# Reading a binding surface on chorismate mutase

What does a binder meet when it settles on this protein? It finds a greasy loop, flanked by helices that carry mostly acidic side chains with a few basic ones among them. The target is chorismate mutase, from Myxococcota, an enzyme that turns chorismate into prephenate. The binder is a 90-residue helical miniprotein.

Target sequence: MSADEALADFRREIDSIDEQLVDALSRRLALCARVGVFKRERGIPMMQPHRVEEVKRRCAQLGADKGLSEPFVYEIYSLIIDHACRLEDEIIDAKED

Starting binder: GDAELRRLEELVLRRSYRLYLVAKDPERYGLSREDARVLVRLIEIMDEGVRRGLTPEEIVRAMAREYSAEEIERIAAEASRLYKADRARR

The predicted pose of the binder on its target:
């Protein structure tokens, strides 16, 4: 197998993993949107800083258990959660007209 | 009154993500330092109330013990307005 053929195989494997990552993110955001609607209907505070921190720390530990850097996973989940919160705010607010 | 407390739930608890962002960077959004200090305190009361298992009504009552409902409403509405204005510029 040539180096070019081996690299193409690696790229196909990486592409498959990327598809799984994007799919999981999509499912997570959809669930977060449903949670946001539930909170609004019940009057529960949309932003809960201590809970957000707990989730980030928990996910960073899960990553560490799998050999990933804790600060790396913490930063990934900071981006994921910030985006989820922004979408929830925009979606809920938009339904008020 | 009950209508007043329900209005605080709507303005603060249900919109707390945007208020939290404004509280973290008031200069970016144009909120005064004095109003920002109140907003930070409101977020603290809210988050502590969640940790204690307080109901939404109990949380806004806790806020109302420290600030008038009028002041809370003014600051929350202004912070939301500034948040939306910032988003429109992007």
């Amino acid at each position: 197998m040539s180096a070019d053929e081996a690299l193409a195989d690696f790229r196909r494997e990486i592409d498959s993993i990327d598809e799984q990552l994007v799919d999981a993110l999509s499912r997570r955001l959809a669930l977060c949107a449903r949670v946001g609607v539930f909170k609004r209907e019940r009057g529960i505070p949309m932003m809960q800083p201590h809970r957000v921190e707990e989730v980030k720390r928990r996910c960073a530990q899960l990553g560490a258990d799998k050999g990933l850097s804790e600060p790396f996973v913490y930063e990934i989940y900071s981006l994921i959660i910030d985006h989820a919160c922004r979408l929830e705010d925009e979606i809920i607010d938009a339904k008020e007209d | 009154g009950d209508a007043e407390l329900r209005r605080l739930e709507e303005l603060v608890l249900r919109r707390s993500y945007r208020l939290y962002l404004v509280a973290k960077d008031p200069e970016r959004y144009g909120l005064s330092r004095e109003d920002a200090r109140v907003l930070v305190r409101l977020i603290e009361i809210m988050d502590e109330g969640v940790r204690r298992g307080l109901t939404p009504e109990e949380i806004v009552r806790a806020m109302a013990r420290e600030y008038s409902a009028e002041e809370i409403e003014r600051i929350a509405a202004e912070a939301s307005r500034l948040y939306k204005a910032d988003r429109a510029r992007r």

On the target, the loop offers I44, P45, M46 and M47, with P49 and H50 just beyond. The acidic side chains are D82, D89, E90, D93 and E96; R40 and R86 are the basic exceptions. The binder lays its first helix across much of this surface, and its other helices add contacts at the edges.

Every structure and outcome here is computed: a prediction model's score for the interface, not a laboratory measurement, decides how each variant is judged.

## L13→I/R14→L/R18→S/Y20→W

Can L13→I/R14→L/R18→S/Y20→W, all on the binder's first helix, be regarded as beneficial for engagement of the target? No, it is predicted to be strongly detrimental, and the starting design stays the best design so far. Before the swaps, binder L13 touches target P45, R14 reaches R40, R18 forms salt bridges with D89 and D93, and Y20 covers M47 and P49. Afterwards the model cannot place the binder with confidence. Losing R18's positive charge opposite two acids may contribute, but four swaps together leave the cause open.

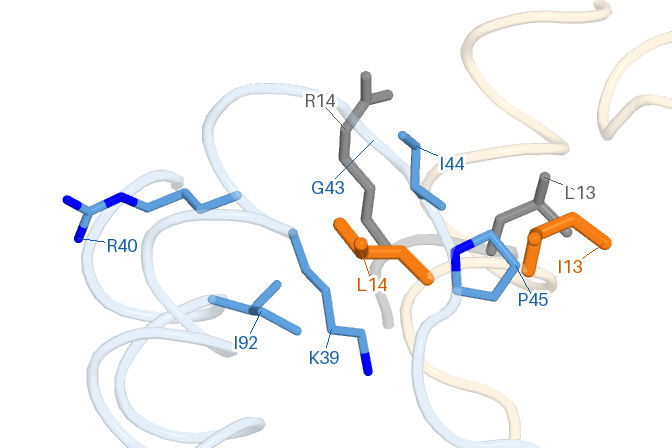
Binder swaps R14→L and L13→I, old side chains in gray and new ones in orange, with target residues including R40, P45 and I92 in blue. The close-ups each come from a single predicted structure, whose polar contacts are dashed; the text counts only contacts that most of the models share.

## Y17→A/L21→F

Could you advise me whether Y17→A/L21→F, also on helix 1, weakens or strengthens the grip of this binder on the target? It strengthens it, by prediction, and both swaps are carried forward in the new best design so far. Y17 starts out against target M47, C85, R86 and D89; A17 keeps only light contact there. L21, which had no steady partner, becomes F21 and covers D82, C85 and R86. Perhaps the added aromatic surface more than repays the lost tyrosine, though the pair is not separated.

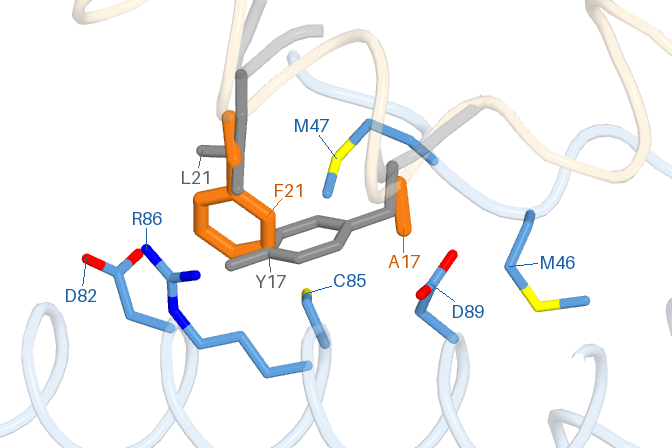
Binder swaps Y17→A and L21→F beside target M47, D82, C85, R86 and D89.

## E10→Y/R51→H

I'm worried E10→Y on helix 1 and R51→H on helix 2 might wreck binding. Should I be? Yes, binding is predicted to worsen, so neither swap is kept. Yet the contacts look respectable: E10 sat near the like-charged E96 of the target, while Y10 packs against E96 and hydrogen-bonds to it. H51 still covers target H50, as R51 did, and adds a hydrogen bond. Binder V50 does lose its contact with H50, but the contacts do not really explain the decline.

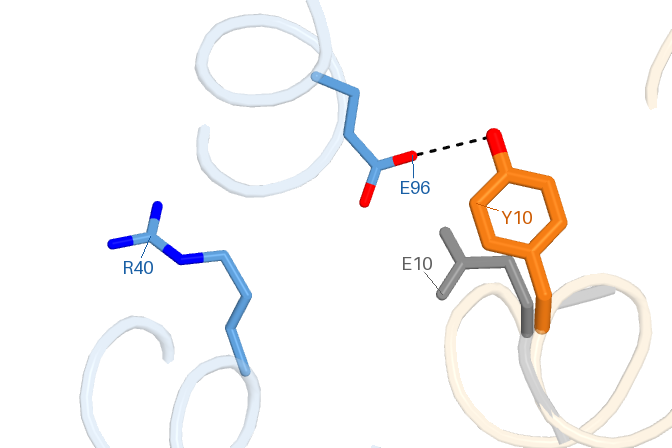
Binder swap E10→Y near target R40 and E96.

## L13→K/K84→E

Can L13→K/K84→E, one swap on helix 1 and one on helix 4, be regarded as beneficial for engagement of the target? No, the prediction is strongly detrimental, and the best design so far is unchanged. L13 had packed on target P45 and shared a backbone-to-backbone hydrogen bond with M46; K84 lay loosely near D93 and E96. With the swaps, no trustworthy placement emerges. One likely strain is E84's negative charge near two acids, and a charged lysine is also a poor match for proline.

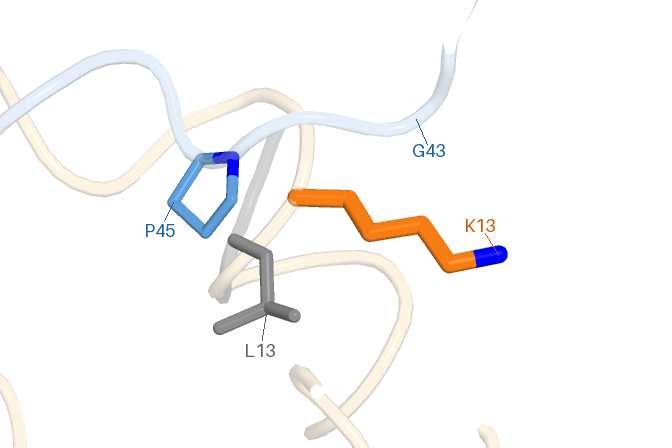
Binder swap L13→K beside target G43 and P45.

## S16→D/R18→A

Could you tell me whether S16→D/R18→A, both on helix 1, weakens or strengthens the binder's grip? It weakens it greatly, according to the model, and neither swap is carried forward. The S16 side chain had hydrogen-bonded to the backbone of target M46 and M47, while R18 held D89 and D93 through salt bridges. The variant has no reliable pose in which to look for replacements. Alanine cannot supply R18's charge, a plausible part of the loss, but S16→D may matter just as much.

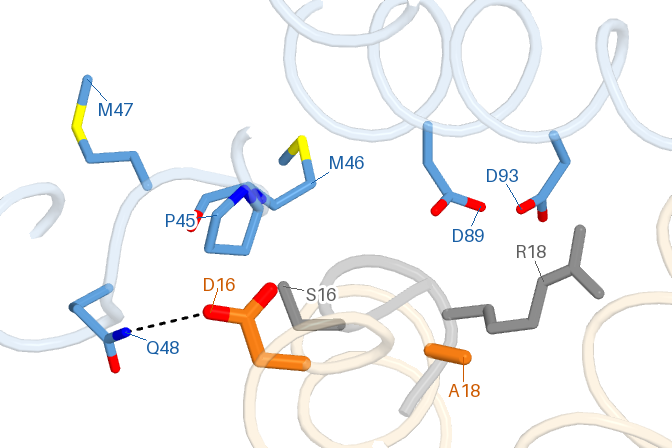
Binder swaps S16→D and R18→A, with target M46, M47, D89 and D93 among the residues drawn.

## L11→I/Y20→L

I'm worried L11→I/Y20→L on helix 1 might hurt binding. Should I be? Yes, it is expected to worsen, and the best design so far keeps L11 and Y20. Position 11 has no steady target contact before or after. At position 20, tyrosine covers target M47 and P49, whereas leucine covers only M47. The smaller, non-aromatic side chain probably leaves P49 less well covered.

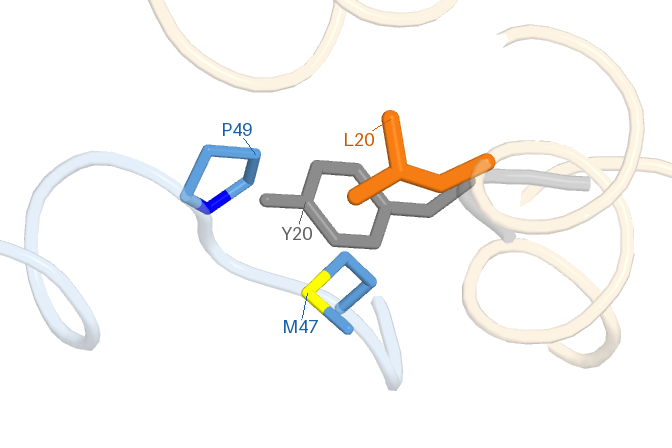
Binder swap Y20→L against target M47 and P49.

## Y20→W/V50→L

Can Y20→W on helix 1 with V50→L on helix 2 be regarded as beneficial for engagement of the target? No, it is predicted to be inconsequential, and the swaps are not adopted. W20 covers target M47 and P49 just as Y20 does. L50 keeps V50's contacts with P45 and Q48 but drops H50, while binder R14 regains a hydrogen bond to the backbone of R40. Trading one aromatic for another, and one greasy side chain for another, presumably changes little here.

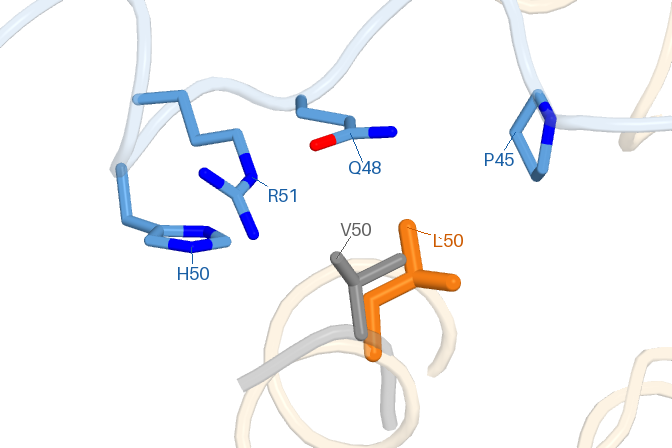
Binder swap V50→L near target P45, Q48, H50 and R51.

## K24→R/R87→E

Could you say whether K24→R on helix 1 and R87→E on helix 4 weakens or strengthens the grip? Neither; the predicted grip is essentially unchanged, and the best design so far stays as it was. R24 gains a salt bridge with target D82 but comes close to the like-charged R86. E87 gives up R87's salt bridge with D89 and sits near E90, another acid. Binder K84, meanwhile, pairs with D93. These charge gains and losses may roughly cancel.

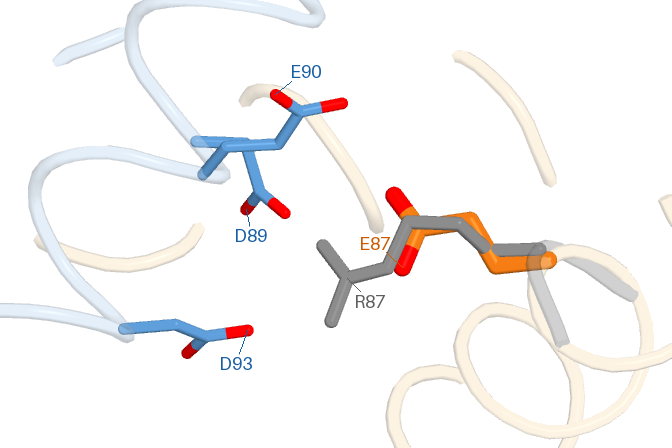
Binder swap R87→E beside target D89, E90 and D93.

## R18→Y/D47→L

I'm worried R18→Y on helix 1 and D47→L on helix 2 might wreck binding. Should I be? Yes, binding is predicted to worsen severely, and both swaps are dropped. R18 had its salt bridges with target D89 and D93, and D47 had packed on P49 and H50 while hydrogen-bonding to H50's side chain and backbone. The new complex cannot be modelled with confidence. Neither tyrosine nor leucine carries the charge it replaces, a reasonable suspicion for the loss, though the two effects stay entangled.

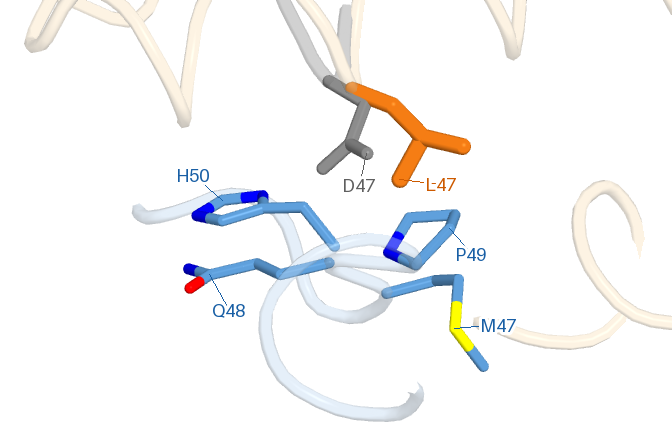
Binder swap D47→L, with the variant laid onto the earlier design's pose, near target M47, Q48, P49 and H50.

## S16→M/R18→K

Can S16→M/R18→K on helix 1 be regarded as beneficial for engagement of the target? No, it is strongly detrimental by prediction, so S16 and R18 remain. Here K18 preserves the positive charge that could face target D89 and D93, yet the pose still loses the model's confidence. Methionine, however, cannot make S16's side-chain hydrogen bonds to the backbone of M46 and M47. That loss may weigh heavily, but whether lysine alone would serve is untested.

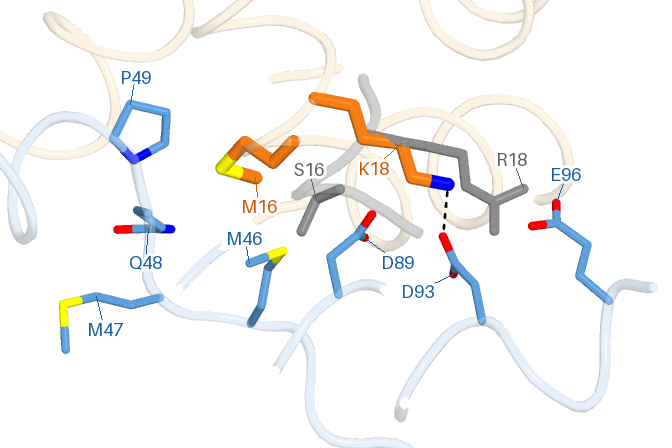
Binder swaps S16→M and R18→K, with target M46, M47, D89 and D93 among the residues drawn.

## E10→M/L13→M/R14→Q/Y20→F

Could you advise me whether E10→M/L13→M/R14→Q/Y20→F, all on helix 1, weakens or strengthens the grip? It weakens it, by prediction, and none of the four is kept. M10 removes a like charge near target E96, and F20 still covers M47 and P49. M13 keeps P45 but loses the backbone hydrogen bond with M46, while Q14, like R14, makes only glancing contact. Binder M46 also loses target M47. The lost contacts fit a weaker interface, without naming one culprit.

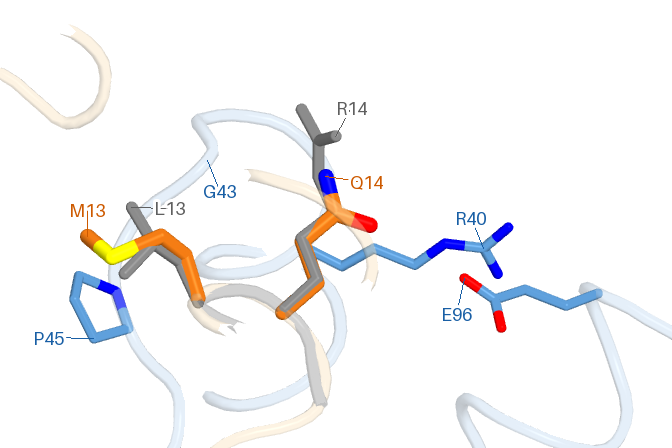
Binder swaps L13→M and R14→Q near target R40, G43, P45 and E96.

## V50→Q/R51→K

I'm worried V50→Q/R51→K on helix 2 might spoil binding. Should I be? No, it should enhance it, and both swaps enter the new best design so far. V50 had packed on target P45, Q48 and H50. Q50 keeps the first two and adds hydrogen bonds to Q48 and to the backbone of M47. K51 stays against H50, as R51 did. A polar side chain that can both pack and hydrogen-bond plausibly suits this loop, although the pair is tested together.

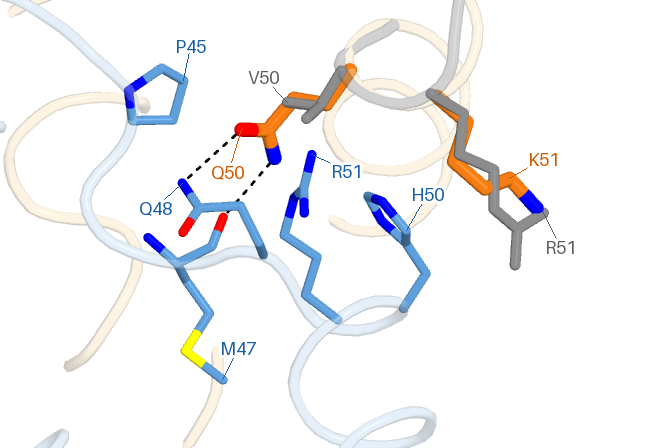
Binder swaps V50→Q and R51→K around target P45, M47, Q48 and H50.

## D47→E/K84→R

Can D47→E on helix 2 with K84→R on helix 4 be regarded as beneficial for engagement of the target? No, it is predicted to be detrimental, and D47 and K84 stay. R84 keeps K84's salt bridge with target D93. E47 still packs on P49 and H50 but loses both hydrogen bonds to H50, and binder Q50 gives up P45 and its bond to Q48. Glutamate has the same charge as aspartate but is longer, so size may be what matters at position 47.

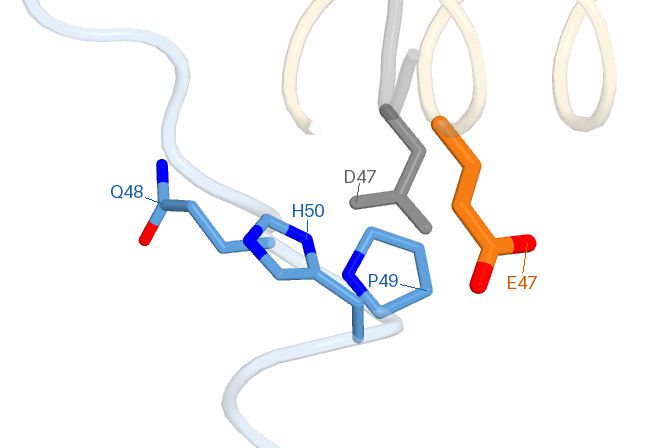
Binder swap D47→E beside target Q48, P49 and H50.

## A17→M/F21→W/M46→F/Y83→K

Could you tell me whether A17→M/F21→W on helix 1, M46→F on helix 2 and Y83→K on helix 4 weaken or strengthen the grip? They weaken it greatly in the model's estimate, and the best design so far is untouched. A17 had touched target M46, F21 had covered D82, C85 and R86, binder M46 had met P45 and M47, and Y83 had hydrogen-bonded to R86. None of this can be traced in an uncertain pose. Larger side chains at three positions may crowd the interface, and K83 brings a positive charge towards R86.

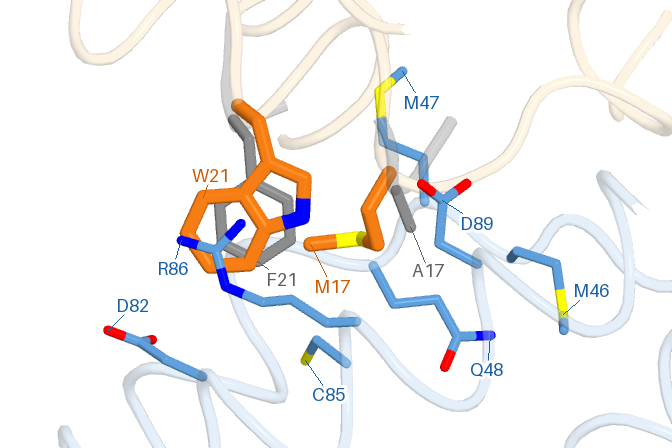
Binder swaps A17→M and F21→W, with target M46, M47, C85, R86 and D89 among the residues drawn.

## L13→D/R15→E/F21→E/K84→N

I'm worried L13→D/R15→E/F21→E on helix 1 and K84→N on helix 4 might wreck binding. Should I be? Yes, a severe loss is predicted, and all four swaps are left behind. R15 had paired with target E96 and K84 with D93, while L13 and F21 supplied greasy contact. The model finds no dependable arrangement for the variant. Adding three acids and removing two positive charges is a poor match for a surface this acidic, which probably contributes.

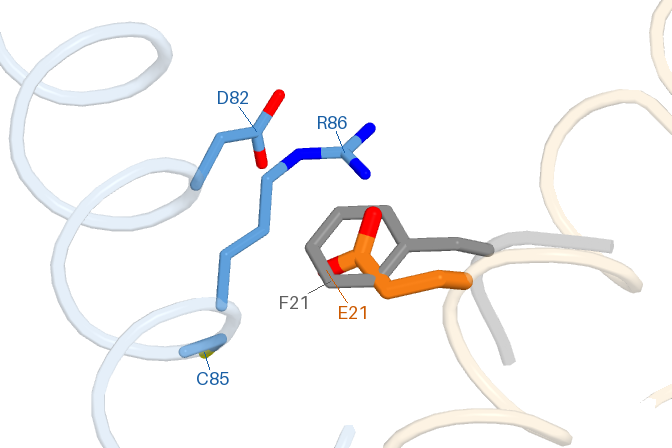
Binder swap F21→E, with the variant laid onto the earlier design's pose, near target D82, C85 and R86.

## Y20→F/F21→L/K24→Q/K51→R

Can Y20→F/F21→L/K24→Q on helix 1 with K51→R on helix 2 be regarded as beneficial for engagement of the target? Yes, it is predicted to be beneficial, and all four swaps are carried forward. F20 keeps target M47 and P49 and adds V52 and C85. L21 covers the same D82, C85 and R86 as F21. Q24 gives up a salt bridge with D82, R51 still packs on H50, and L13 trades P45 and its backbone bond for packing on M46. The wider greasy contact of F20 may help, but the swaps are not isolated.

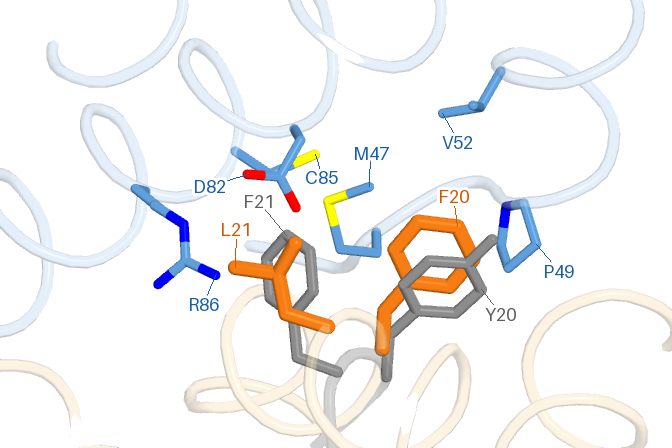
Binder swaps Y20→F and F21→L against target M47, P49, V52, D82, C85 and R86.

## The design that results

This last variant is the overall best, predicted to be far better than the start. Positions 21 and 51 have returned to their original residues, so the net changes are Y17→A, Y20→F, K24→Q and V50→Q.

Final binder: GDAELRRLEELVLRRSARLFLVAQDPERYGLSREDARVLVRLIEIMDEGQRRGLTPEEIVRAMAREYSAEEIERIAAEASRLYKADRARR

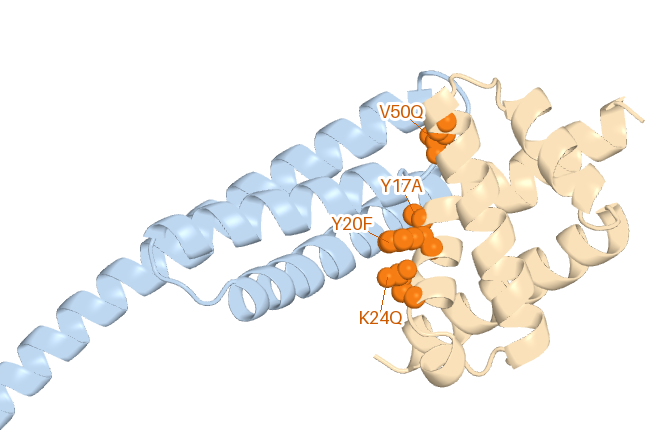
The whole final complex, target in pale blue and binder in pale orange, with the side chains that differ from the start as orange spheres.

## What this target wants from a binder

The predictions favor a first helix that is greasy where it meets the loop and positive where it meets the acids. Position 20 wants an aromatic side chain over target M47 and P49: tryptophan is tolerated in one pairing, phenylalanine sits in the final design, and leucine comes with a loss. Position 21 accepts leucine or phenylalanine beside C85. Leucine at 13 is the safest choice, since every variant that replaces it does worse, though always alongside other swaps.

R18 belongs opposite D89 and D93. Every replacement fails badly, even lysine, but never alone. S16 suits the backbone of the loop, with the same caution. On helix 2, D47 fits P49 and H50 better than leucine or the longer glutamate appears to, and Q50 adds polar contact with the loop. Either arginine or lysine at 51 can cover H50.

What should be avoided? Above all, new negative charge facing the acidic helices, although R87→E passes without predicted harm in its pairing. Bulk at position 17 also looks risky, since alanine appears in an improved variant and methionine in a failed one. And a new contact is no guarantee: Y10 gains a hydrogen bond in a variant that is still predicted to bind less well.